# Designing a nanobody against an EfeO-type cupredoxin-like protein

The target is an EfeO-type cupredoxin-like domain-containing protein from Candidatus Collierbacteria, possibly just one domain of it: MIKRIILTSIVSLILAGCTPQAPSIATPGLPETGAVAGQPTQSQFSIKMAGYAYFPDSLTVSPSTTISITNDDFVFHTITSDDGEFDSGKVQPGIPGSVTAPNRSGRFPYHCISHQDMKGVIIVE

The starting binder is a 124-residue nanobody (VHH): QVQLQQSGGGLVQAGGSLRLSCAASGRFYELKSFGWFRQAPGKEREFVGGIERDDVDSTYADSVRGRFTISRDDAKATVYLQMNSLKPEDTAVYYCATPYGKDGGGVYRPATIWGQGTQVTVSS

Folding the sequences together gives this model.
Amino acid sequence: MIKRIILTSIVSLILAGCTPQAPSIATPGLPETGAVAGQPTQSQFSIKMAGYAYFPDSLTVSPSTTISITNDDFVFHTITSDDGEFDSGKVQPGIPGSVTAPNRSGRFPYHCISHQDMKGVIIVE
Amino acid sequence: QVQLQQSGGGLVQAGGSLRLSCAASGRFYELKSFGWFRQAPGKEREFVGGIERDDVDSTYADSVRGRFTISRDDAKATVYLQMNSLKPEDTAVYYCATPYGKDGGGVYRPATIWGQGTQVTVSS
């Protein structure tokens, strides 16, 4: 049944060539972004949680930017700031979540509430 | 390489129970988590539930919470899906899966390993 693990070439992620779009049979928990209907905004800021890690694990955004979150693992994860500035709540496998970056410049480390080694940072400039 | 071999499944009346099995070959203890998914004909595959190796917590989709339970038997390198109070809407092919890959501190992205699938049919 499983045709192949559709591993979009991760190393090409940051390039402006946002050409490769995963097939519709992509890994469960890798849904299309939750953009409003009719919105081709695939370049919105996003963080993917997979393998008990964040991708990217460092993201620079403007103040008050909304960041979408996807969860490709098989347990919930969170994006919870170390100092209480934001918290996504539980992001279930296959259901997009979000956080809003603080409305001030700075470096805002975060983690998963259930997995202490799972760390990232949001940088606001 | 890790391979997942599924067993169990079949036809059951509504309200009945089934247990699916997913046996891992190779390095079972290196796998951080396991998931169960299902796909009805013509529909997208959906997450059913997941269990961690080192954590007693499990995650379940709302549609199955309270009816399905994931468990593991380390001696048999096997993960189970116990399905109770089955409904016709639970009819699907069920897949177990695990994220597998060498973990270099988050540098390596895991690939998903899938079992071959097991049909579950719930008749009214």
């Amino acid at each position: 049944m499983i045709k192949r693990i559709i591993l979009t070439s991760i190393v090409s992620l940051i390039l402006a060539g946002c050409t490769p779009q995963a097939p519709s049979i992509a890994t469960p928990g890798l849904p299309e972004t939750g953009a409003v209907a009719g919105q081709p905004t695939q370049s919105q800021f996003s963080i993917k949680m997979a393998g008990y890690a964040y991708f990217p694990d460092s993201l620079t955004v403007s103040p008050s930017t909304t960041i979408s979150i996807t969860n490709d693992d098989f347990v919930f994860h969170t994006i919870t700031s170390d100092d209480g500035e934001f918290d996504s709540g539980k992001v279930q496998p296959g259901i997009p979540g979000s956080v809003t970056a603080p409305n001030r410049s700075g470096r805002f480390p975060y983690h998963c509430i259930s997995h202490q080694d799972m760390k990232g940072v949001i940088i606001v400039e | 390489q890790v391979q997942l071999q599924q067993s169990g499944g079949g036809l059951v009346q509504a309200g009945g129970s089934l247990r699916l099995s997913c046996a891992a070959s190779g390095r079972f203890y290196e796998l951080k988590s396991f998931g169960w998914f299902r796909q009805a004909p013509g529909k997208e595959r959906e997450f059913v539930g997941g269990i961690e190796r080192d954590d007693v917590d499990s995650t379940y989709a709302d549609s199955v919470r309270g009816r399905f339970t994931i468990s593991r038997d380390d001696a048999k390198a096997t993960v189970y899906l116990q399905m109770n109070s089955l409904k016709p809407e639970d009819t699907a092919v069920y897949y177990c899966a695990t994220p597998y890959g060498k973990d270099g501190g988050g540098v390596y992205r895991p690939a998903t390993i899938w079992g071959q699938g097991t049909q579950v049919t719930v008749s009214s």

The site on the target is mostly loops: Gly51, Tyr52, Asp57, the stretch from Asp72 to Phe76, Gln92, Pro93, Ser114, His115 and Asp117. Strands contribute Ala50, Ala53 and Phe55. Numbering runs sequentially along each chain rather than following an antibody scheme.

All structures and binding effects here are computed, not measured. Each candidate adds swaps to the incumbent, the best design so far, and is compared with it.

## 1. Asp57Leu

Binder Asp57 sits in CDR2. Its contacts are unknown, because the starting design cannot be placed reliably on the target.

The swap is predicted to strengthen binding, and this candidate becomes the incumbent. Leu57 rests against target Val75 and Phe76. A hydrocarbon side chain probably suits that greasy patch better than a carboxylate, which is costly to strip of water.

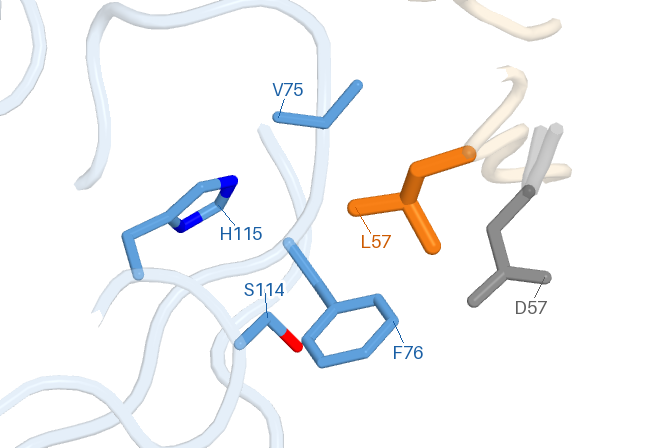
Asp57Leu with target Val75, Phe76, Ser114 and His115, showing the old side chain in gray, the new in orange and the target's residues in blue. Each close-up shows one of several predicted models, with close polar atoms joined by dashes; the description keeps to bonds found in a majority of the models.

## 2. Glu52Asp

In CDR2, binder Glu52 hydrogen-bonds to target Tyr52 and His115 and lies against both, as well as Val75.

Predicted affinity is lower, and the pose becomes uncertain, so Glu52 stays. Aspartate keeps the charge but is one methylene shorter, which may leave it unable to reach the same partners.

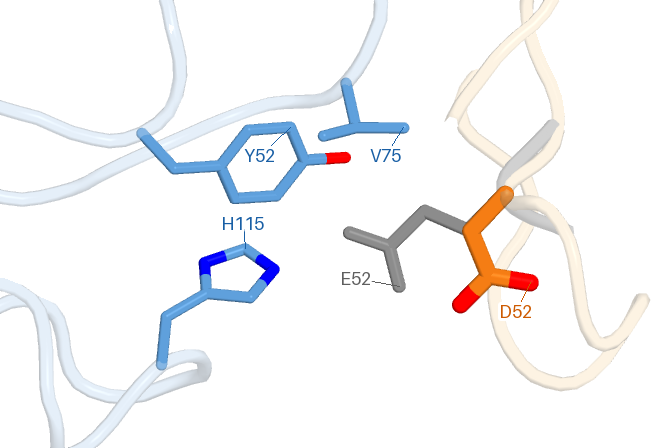
Glu52Asp overlaid on the incumbent's pose, with target Tyr52, Val75 and His115.

## 3. Ser33Thr/Gly35His/Leu57Pro/Pro99Gln

The binder's CDR1 residues Ser33 and Gly35 graze target Phe74, and Ser33 also brushes Tyr52. Leu57 covers target Val75 and Phe76, while Pro99 in CDR3 leans on Phe74.

This candidate ranks far lower, with no dependable pose. Losing the leucine or crowding Phe74 with a histidine could explain it, but the swaps cannot be judged separately.

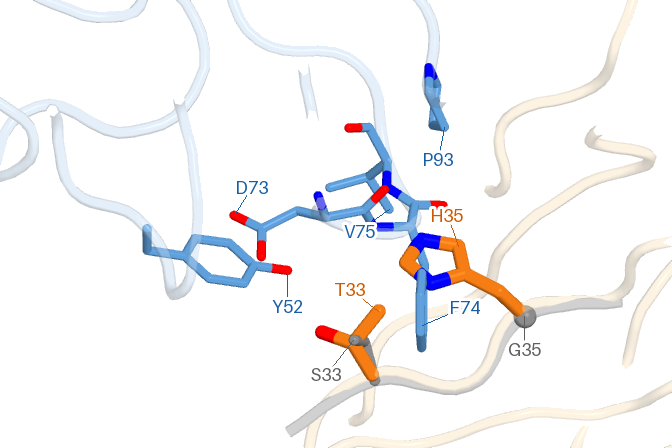
Gly35His and Ser33Thr overlaid on the incumbent's pose, near target Tyr52, Phe74 and Val75.

## 4. Gly50Tyr/Thr98Met

Binder Gly50, in CDR2, has faint contact with target Phe74 and Val75. Thr98, in CDR3, just reaches Phe74.

Together the swaps are predicted to destabilize the complex severely, and no clear docking remains. Both add bulk near Phe74, where there may be little room.

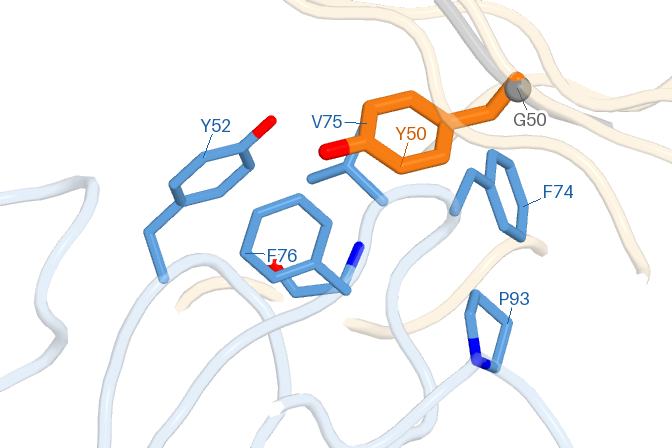
Gly50Tyr overlaid on the incumbent's pose, near target Phe74, Val75 and Phe76.

## 5. Gly50Asp

Here binder Gly50, at the edge of target Phe74 and Val75, changes alone.

Predicted affinity is much lower, and the binder's placement is unresolved. Aspartate puts both volume and charge beside nonpolar side chains. Glycine's light contact may mean that it is leaving space the target needs.

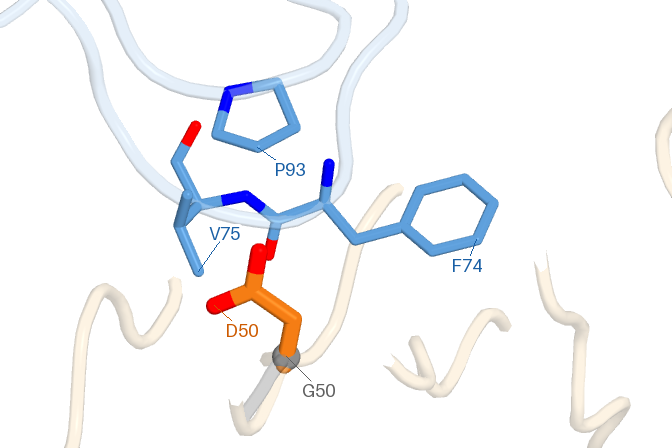
Gly50Asp overlaid on the incumbent's pose, with target Phe74, Val75 and Pro93.

## 6. Lys32Val/Gly35Ser/Gly50Leu/Leu57Glu

Binder Lys32, in CDR1, lies along target Tyr52. The two glycines border target Phe74, and Leu57 meets Val75 and Phe76.

The set is predicted to weaken binding greatly and gives no trustworthy pose. It fills both glycine positions and returns an acid to position 57, so there are several plausible causes.

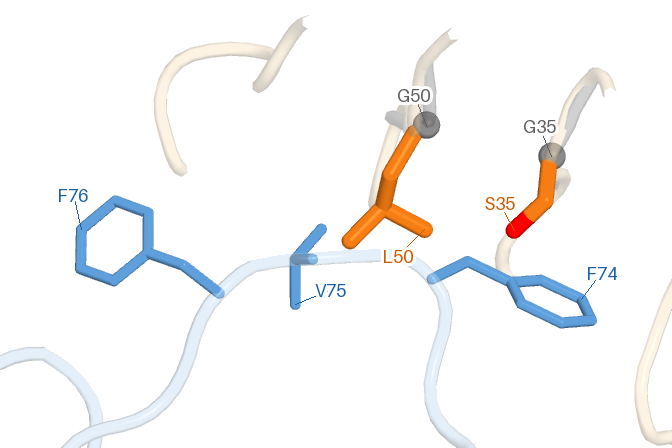
Gly50Leu and Gly35Ser overlaid on the incumbent's pose, with target Phe74, Val75 and Phe76.

## 7. Leu57Phe/Thr59Leu/Ala97Thr/Tyr108Asn

Near Leu57 and its Val75/Phe76 patch, binder Thr59 contacts target Val75 and Pro93 and hydrogen-bonds to the Phe76 backbone. In CDR3, Ala97 meets target Phe74, and Tyr108 rests on target Ala50 and Gly51.

The candidate ranks lower and cannot be docked with confidence. Leucine lacks threonine's hydroxyl, which may cost the hydrogen bond, though the other swaps could matter as much.

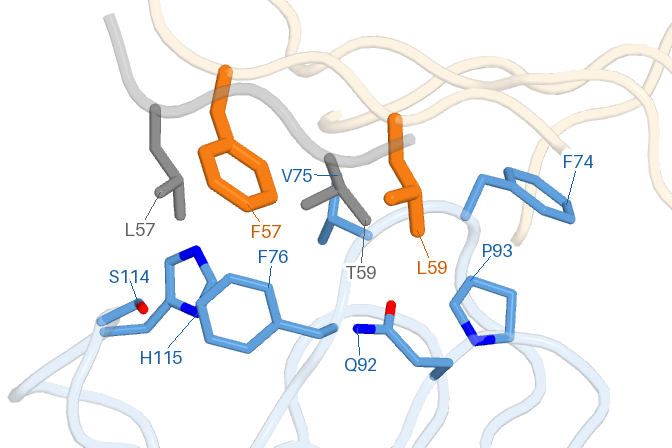
Thr59Leu and Leu57Phe near target Val75, Phe76 and Pro93.

## 8. Gly50Arg/Pro110Gly

Binder Gly50 skims target Phe74 and Val75, and Pro110 in CDR3 lightly touches target Ala50.

The pair is predicted to diminish binding sharply, leaving the pose in doubt. Arginine may not fit at position 50, and trading proline for glycine could also loosen CDR3.

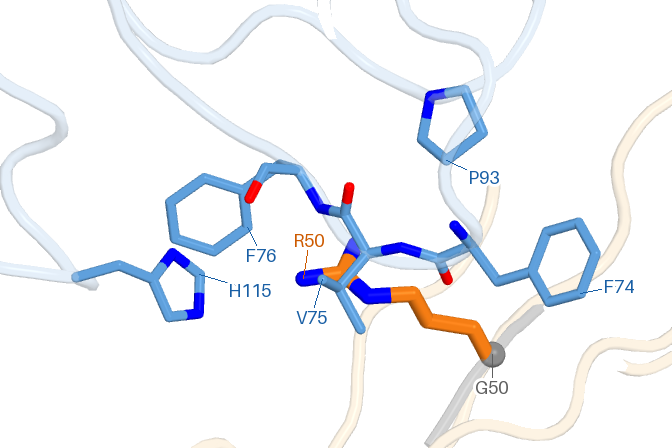
Gly50Arg overlaid on the incumbent's pose, near target Phe74, Val75 and Pro93.

## 9. Tyr108Glu

This swap replaces the binder ring that lies on target Ala50 and Gly51.

Predicted affinity is about the same, so the incumbent stays. The pose shifts, and Glu108 makes no lasting contact with the target. The tyrosine's packing seems dispensable.

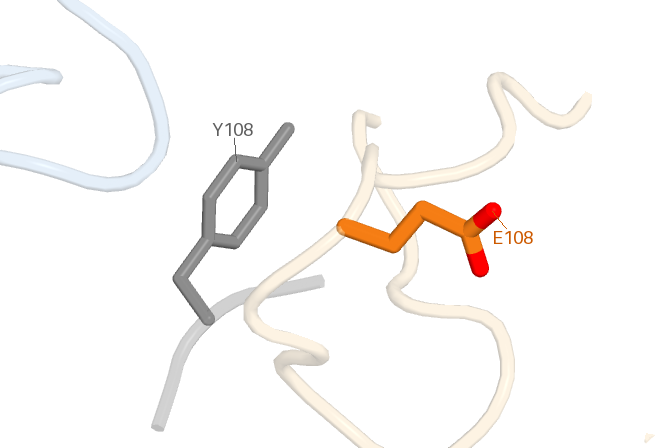
Tyr108Glu with the earlier binder laid onto the new pose, and no target residue close enough to draw.

## 10. Ser33Glu/Ile51Tyr

Binder Ser33 brushes target Tyr52 and Phe74, while Ile51 in CDR2 has marginal contact with Phe74 and Val75.

This candidate ranks much lower, and its binding mode is unclear. Glutamate could be unwelcome near the target's acidic Asp73, or tyrosine could disturb the base of CDR2.

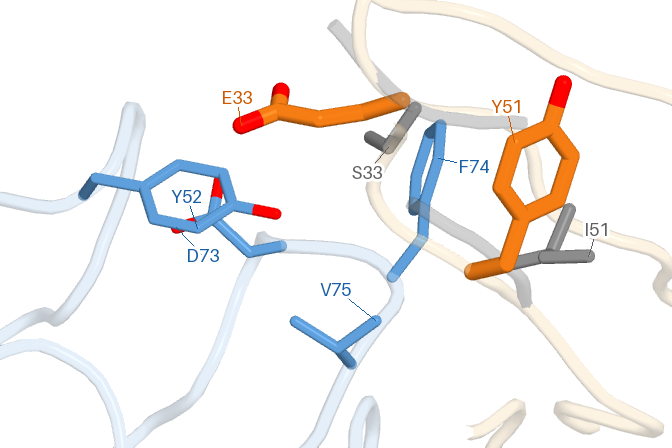
Ser33Glu and Ile51Tyr overlaid on the incumbent's pose, with target Tyr52, Asp73, Phe74 and Val75.

## 11. Gly35Ser/Tyr108Trp

Binder Gly35 lies at the fringe of target Phe74, and Tyr108 sits over target Ala50 and Gly51.

The swaps are predicted to destabilize the complex strongly, and no convincing pose emerges. Even serine may crowd Phe74, but the larger tryptophan ring could equally be at fault.

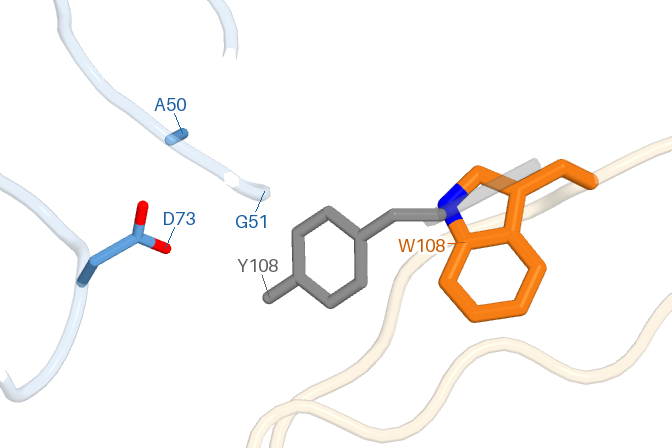
Tyr108Trp overlaid on the incumbent's pose, with target Ala50, Gly51 and Asp73.

## 12. Pro99Lys

Binder Pro99, early in CDR3, presses against target Phe74.

Lysine is predicted to boost binding and joins Leu57 in the new incumbent. It keeps the Phe74 contact and adds a hydrogen bond to the backbone of target Asp72. The pose shifts, and binder Tyr108 loses its packing against target Ala50.

Lysine probably suits this spot because its methylenes can lie on the ring while its amine reaches a polar, acidic stretch.

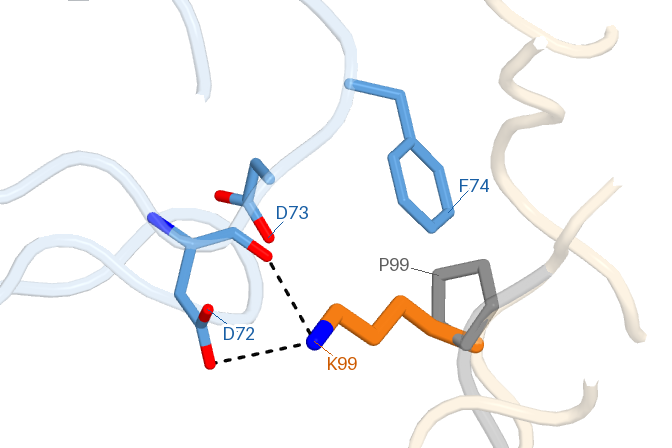
Pro99Lys with the earlier binder laid onto the new pose, beside target Asp72, Asp73 and Phe74.

## 13. Gly50Ile

In the updated incumbent, binder Gly50 still only grazes target Phe74 and Val75.

Isoleucine is predicted to weaken binding drastically, with no reliable placement. Since an acid and a hydrophobe each fare badly here on their own, lack of space is a likelier explanation than polarity.

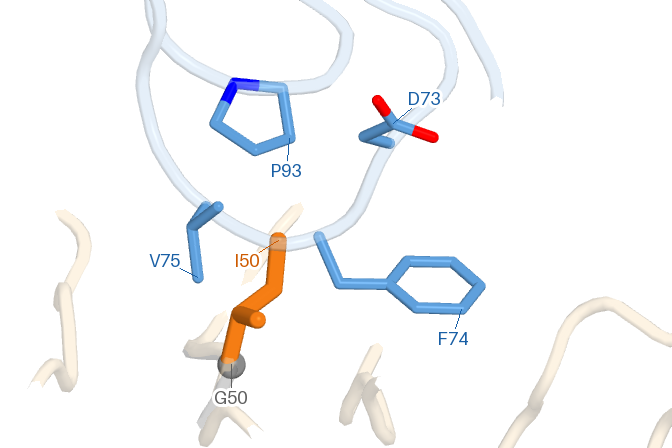
Gly50Ile overlaid on the incumbent's pose, with target Asp73, Phe74, Val75 and Pro93.

## 14. Gly35Pro/Glu52Tyr/Leu57Arg/Tyr108His

Binder Glu52 hydrogen-bonds to target Tyr52 and His115, and Leu57 covers Val75 and Phe76. Binder Gly35 and Tyr108 skim target Phe74 and Gly51, respectively.

Predicted affinity is far lower, and the pose is undetermined. Giving up both the glutamate and the leucine could be enough, though proline may also distort the strand at position 35.

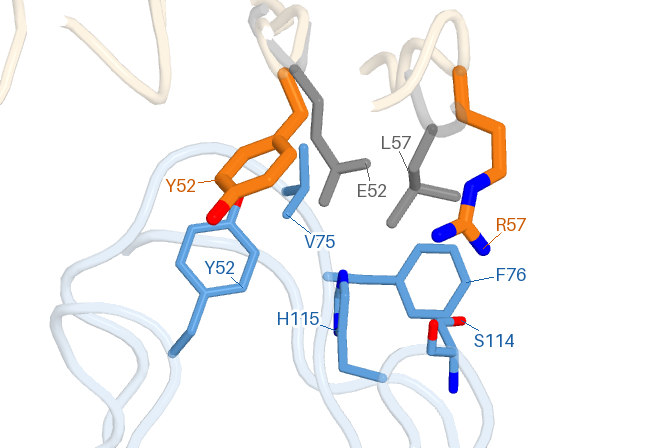
Glu52Tyr and Leu57Arg overlaid on the incumbent's pose, near target Tyr52, Val75, Phe76 and His115.

## 15. Thr98Pro

Binder Thr98, at the base of CDR3, makes only glancing contact with target Phe74.

The candidate ranks far lower and has no well-defined pose. So slight a contact hardly explains that. Proline removes a backbone NH and restricts the chain, which might displace the neighboring Ala97 and Lys99.

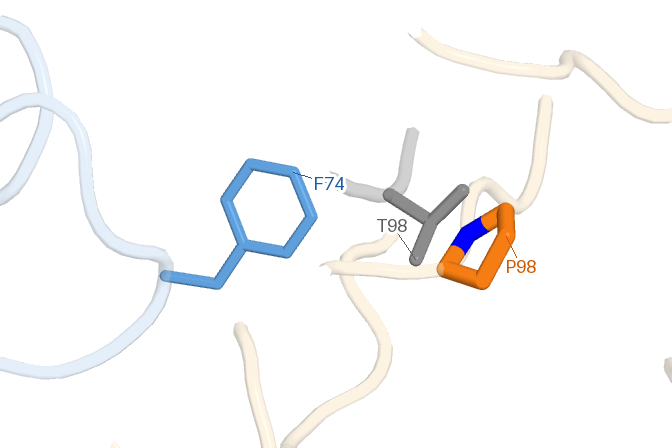
Thr98Pro beside target Phe74.

## 16. Ser33Asp/Phe34Leu/Gly35Gln/Gly50Tyr

All four binder residues lightly touch target Phe74. Ser33 also brushes target Tyr52, and Gly50 brushes Val75.

The combination is predicted to diminish binding heavily, and docking is inconclusive. Filling position 50 fits the earlier pattern, but the CDR1 swaps may add damage of their own.

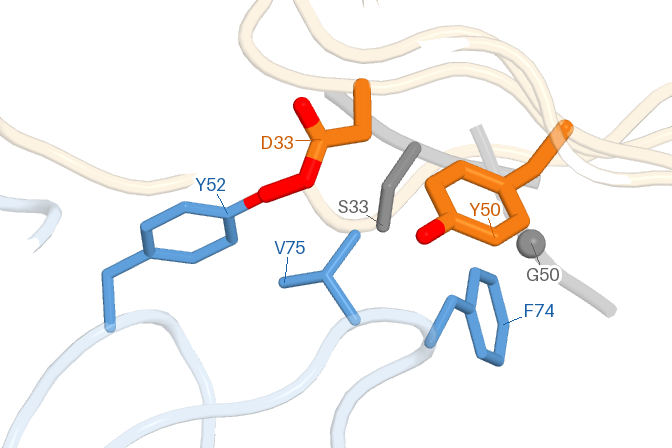
Gly50Tyr and Ser33Asp overlaid on the incumbent's pose, with target Tyr52, Phe74 and Val75.

## 17. Lys32Arg/Tyr108Glu

Binder Lys32 lies against target Tyr52, while Tyr108 only just reaches target Gly51.

The pair is predicted to stabilize the complex, and both swaps enter the incumbent. Arg32 keeps the Tyr52 contact and forms a salt bridge with target Asp117, while Glu108 grazes target Phe55. The pose shifts, and binder Ser33 now settles against target Tyr52.

Arginine's long reach and broad charged tip make it the likelier contributor. Tyr108Glu was neutral in an earlier background, but Lys32Arg has not been tested alone.

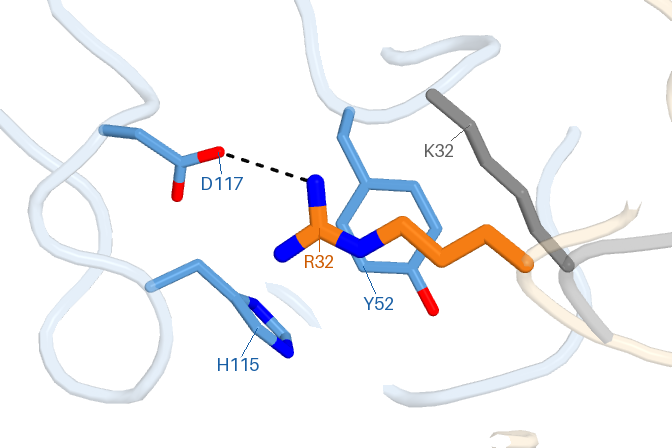
Lys32Arg with target Tyr52, His115 and Asp117.

## 18. Phe28Ala/Ser33Thr/Asp55Thr/Val107Ile

Binder Ser33 rests on target Tyr52. The binder's Phe28 (CDR1), Asp55 (CDR2) and Val107 (CDR3) have no persistent target contacts.

This candidate ranks higher, and all four swaps are kept. Thr33 touches both target Tyr52 and Phe74, and binder Lys99 gains contact with target Asp73. The other swapped positions still stay clear of the target.

Threonine's extra methyl may fill a gap between the rings, though indirect effects of the other swaps cannot be excluded. Ser33Thr also appeared in candidate 3, a reminder that a group's result says little about each member.

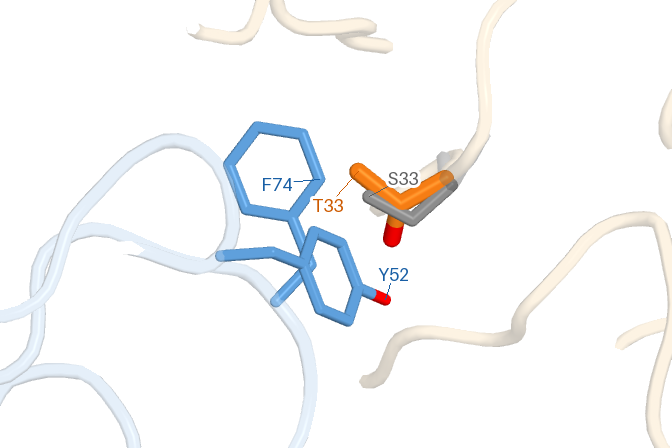
Ser33Thr with target Tyr52 and Phe74.

## The resulting design

Candidate 18 is the best overall: QVQLQQSGGGLVQAGGSLRLSCAASGRAYELRTFGWFRQAPGKEREFVGGIERDTVLSTYADSVRGRFTISRDDAKATVYLQMNSLKPEDTAVYYCATKYGKDGGGIERPATIWGQGTQVTVSS

It carries Phe28Ala/Lys32Arg/Ser33Thr/Asp55Thr/Leu at 57 in place of Asp, together with Pro99Lys/Val107Ile/Tyr108Glu. It ranks far higher than the start, although its predicted interface is only moderately confident.

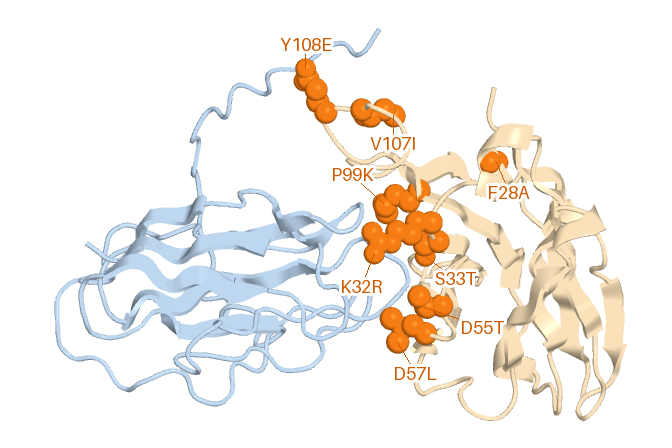
The whole final complex, with the target in pale blue, the binder in pale orange and side chains that differ from the start as orange spheres.

## What this target wants from a binder

The predictions favor a close nonpolar fit around target Phe74, supplied by binder Thr33, Ala97, Lys99 and the framework residues Phe37 and Phe47. Next door, they favor leucine over aspartate at binder position 57, against target Val75 and Phe76. Binder Thr59 adds packing on Val75 and Pro93 and a hydrogen bond to the Phe76 backbone, while Pro110 covers target Ala50, Gly51 and Phe55.

Around that core, the models prefer polar side chains with reach. Binder Glu52 bonds to target Tyr52 and His115, Lys99 to the Asp72 backbone, and Arg32 to Asp117. Binder Asp103 also lies near target Asp117, a possible repulsion that remains untested.

The predictions argue against replacing binder Gly50, shortening Glu52 or putting proline at 98. Keeping Gly35 and avoiding acids at 33 also look prudent, though those positions were changed only alongside others.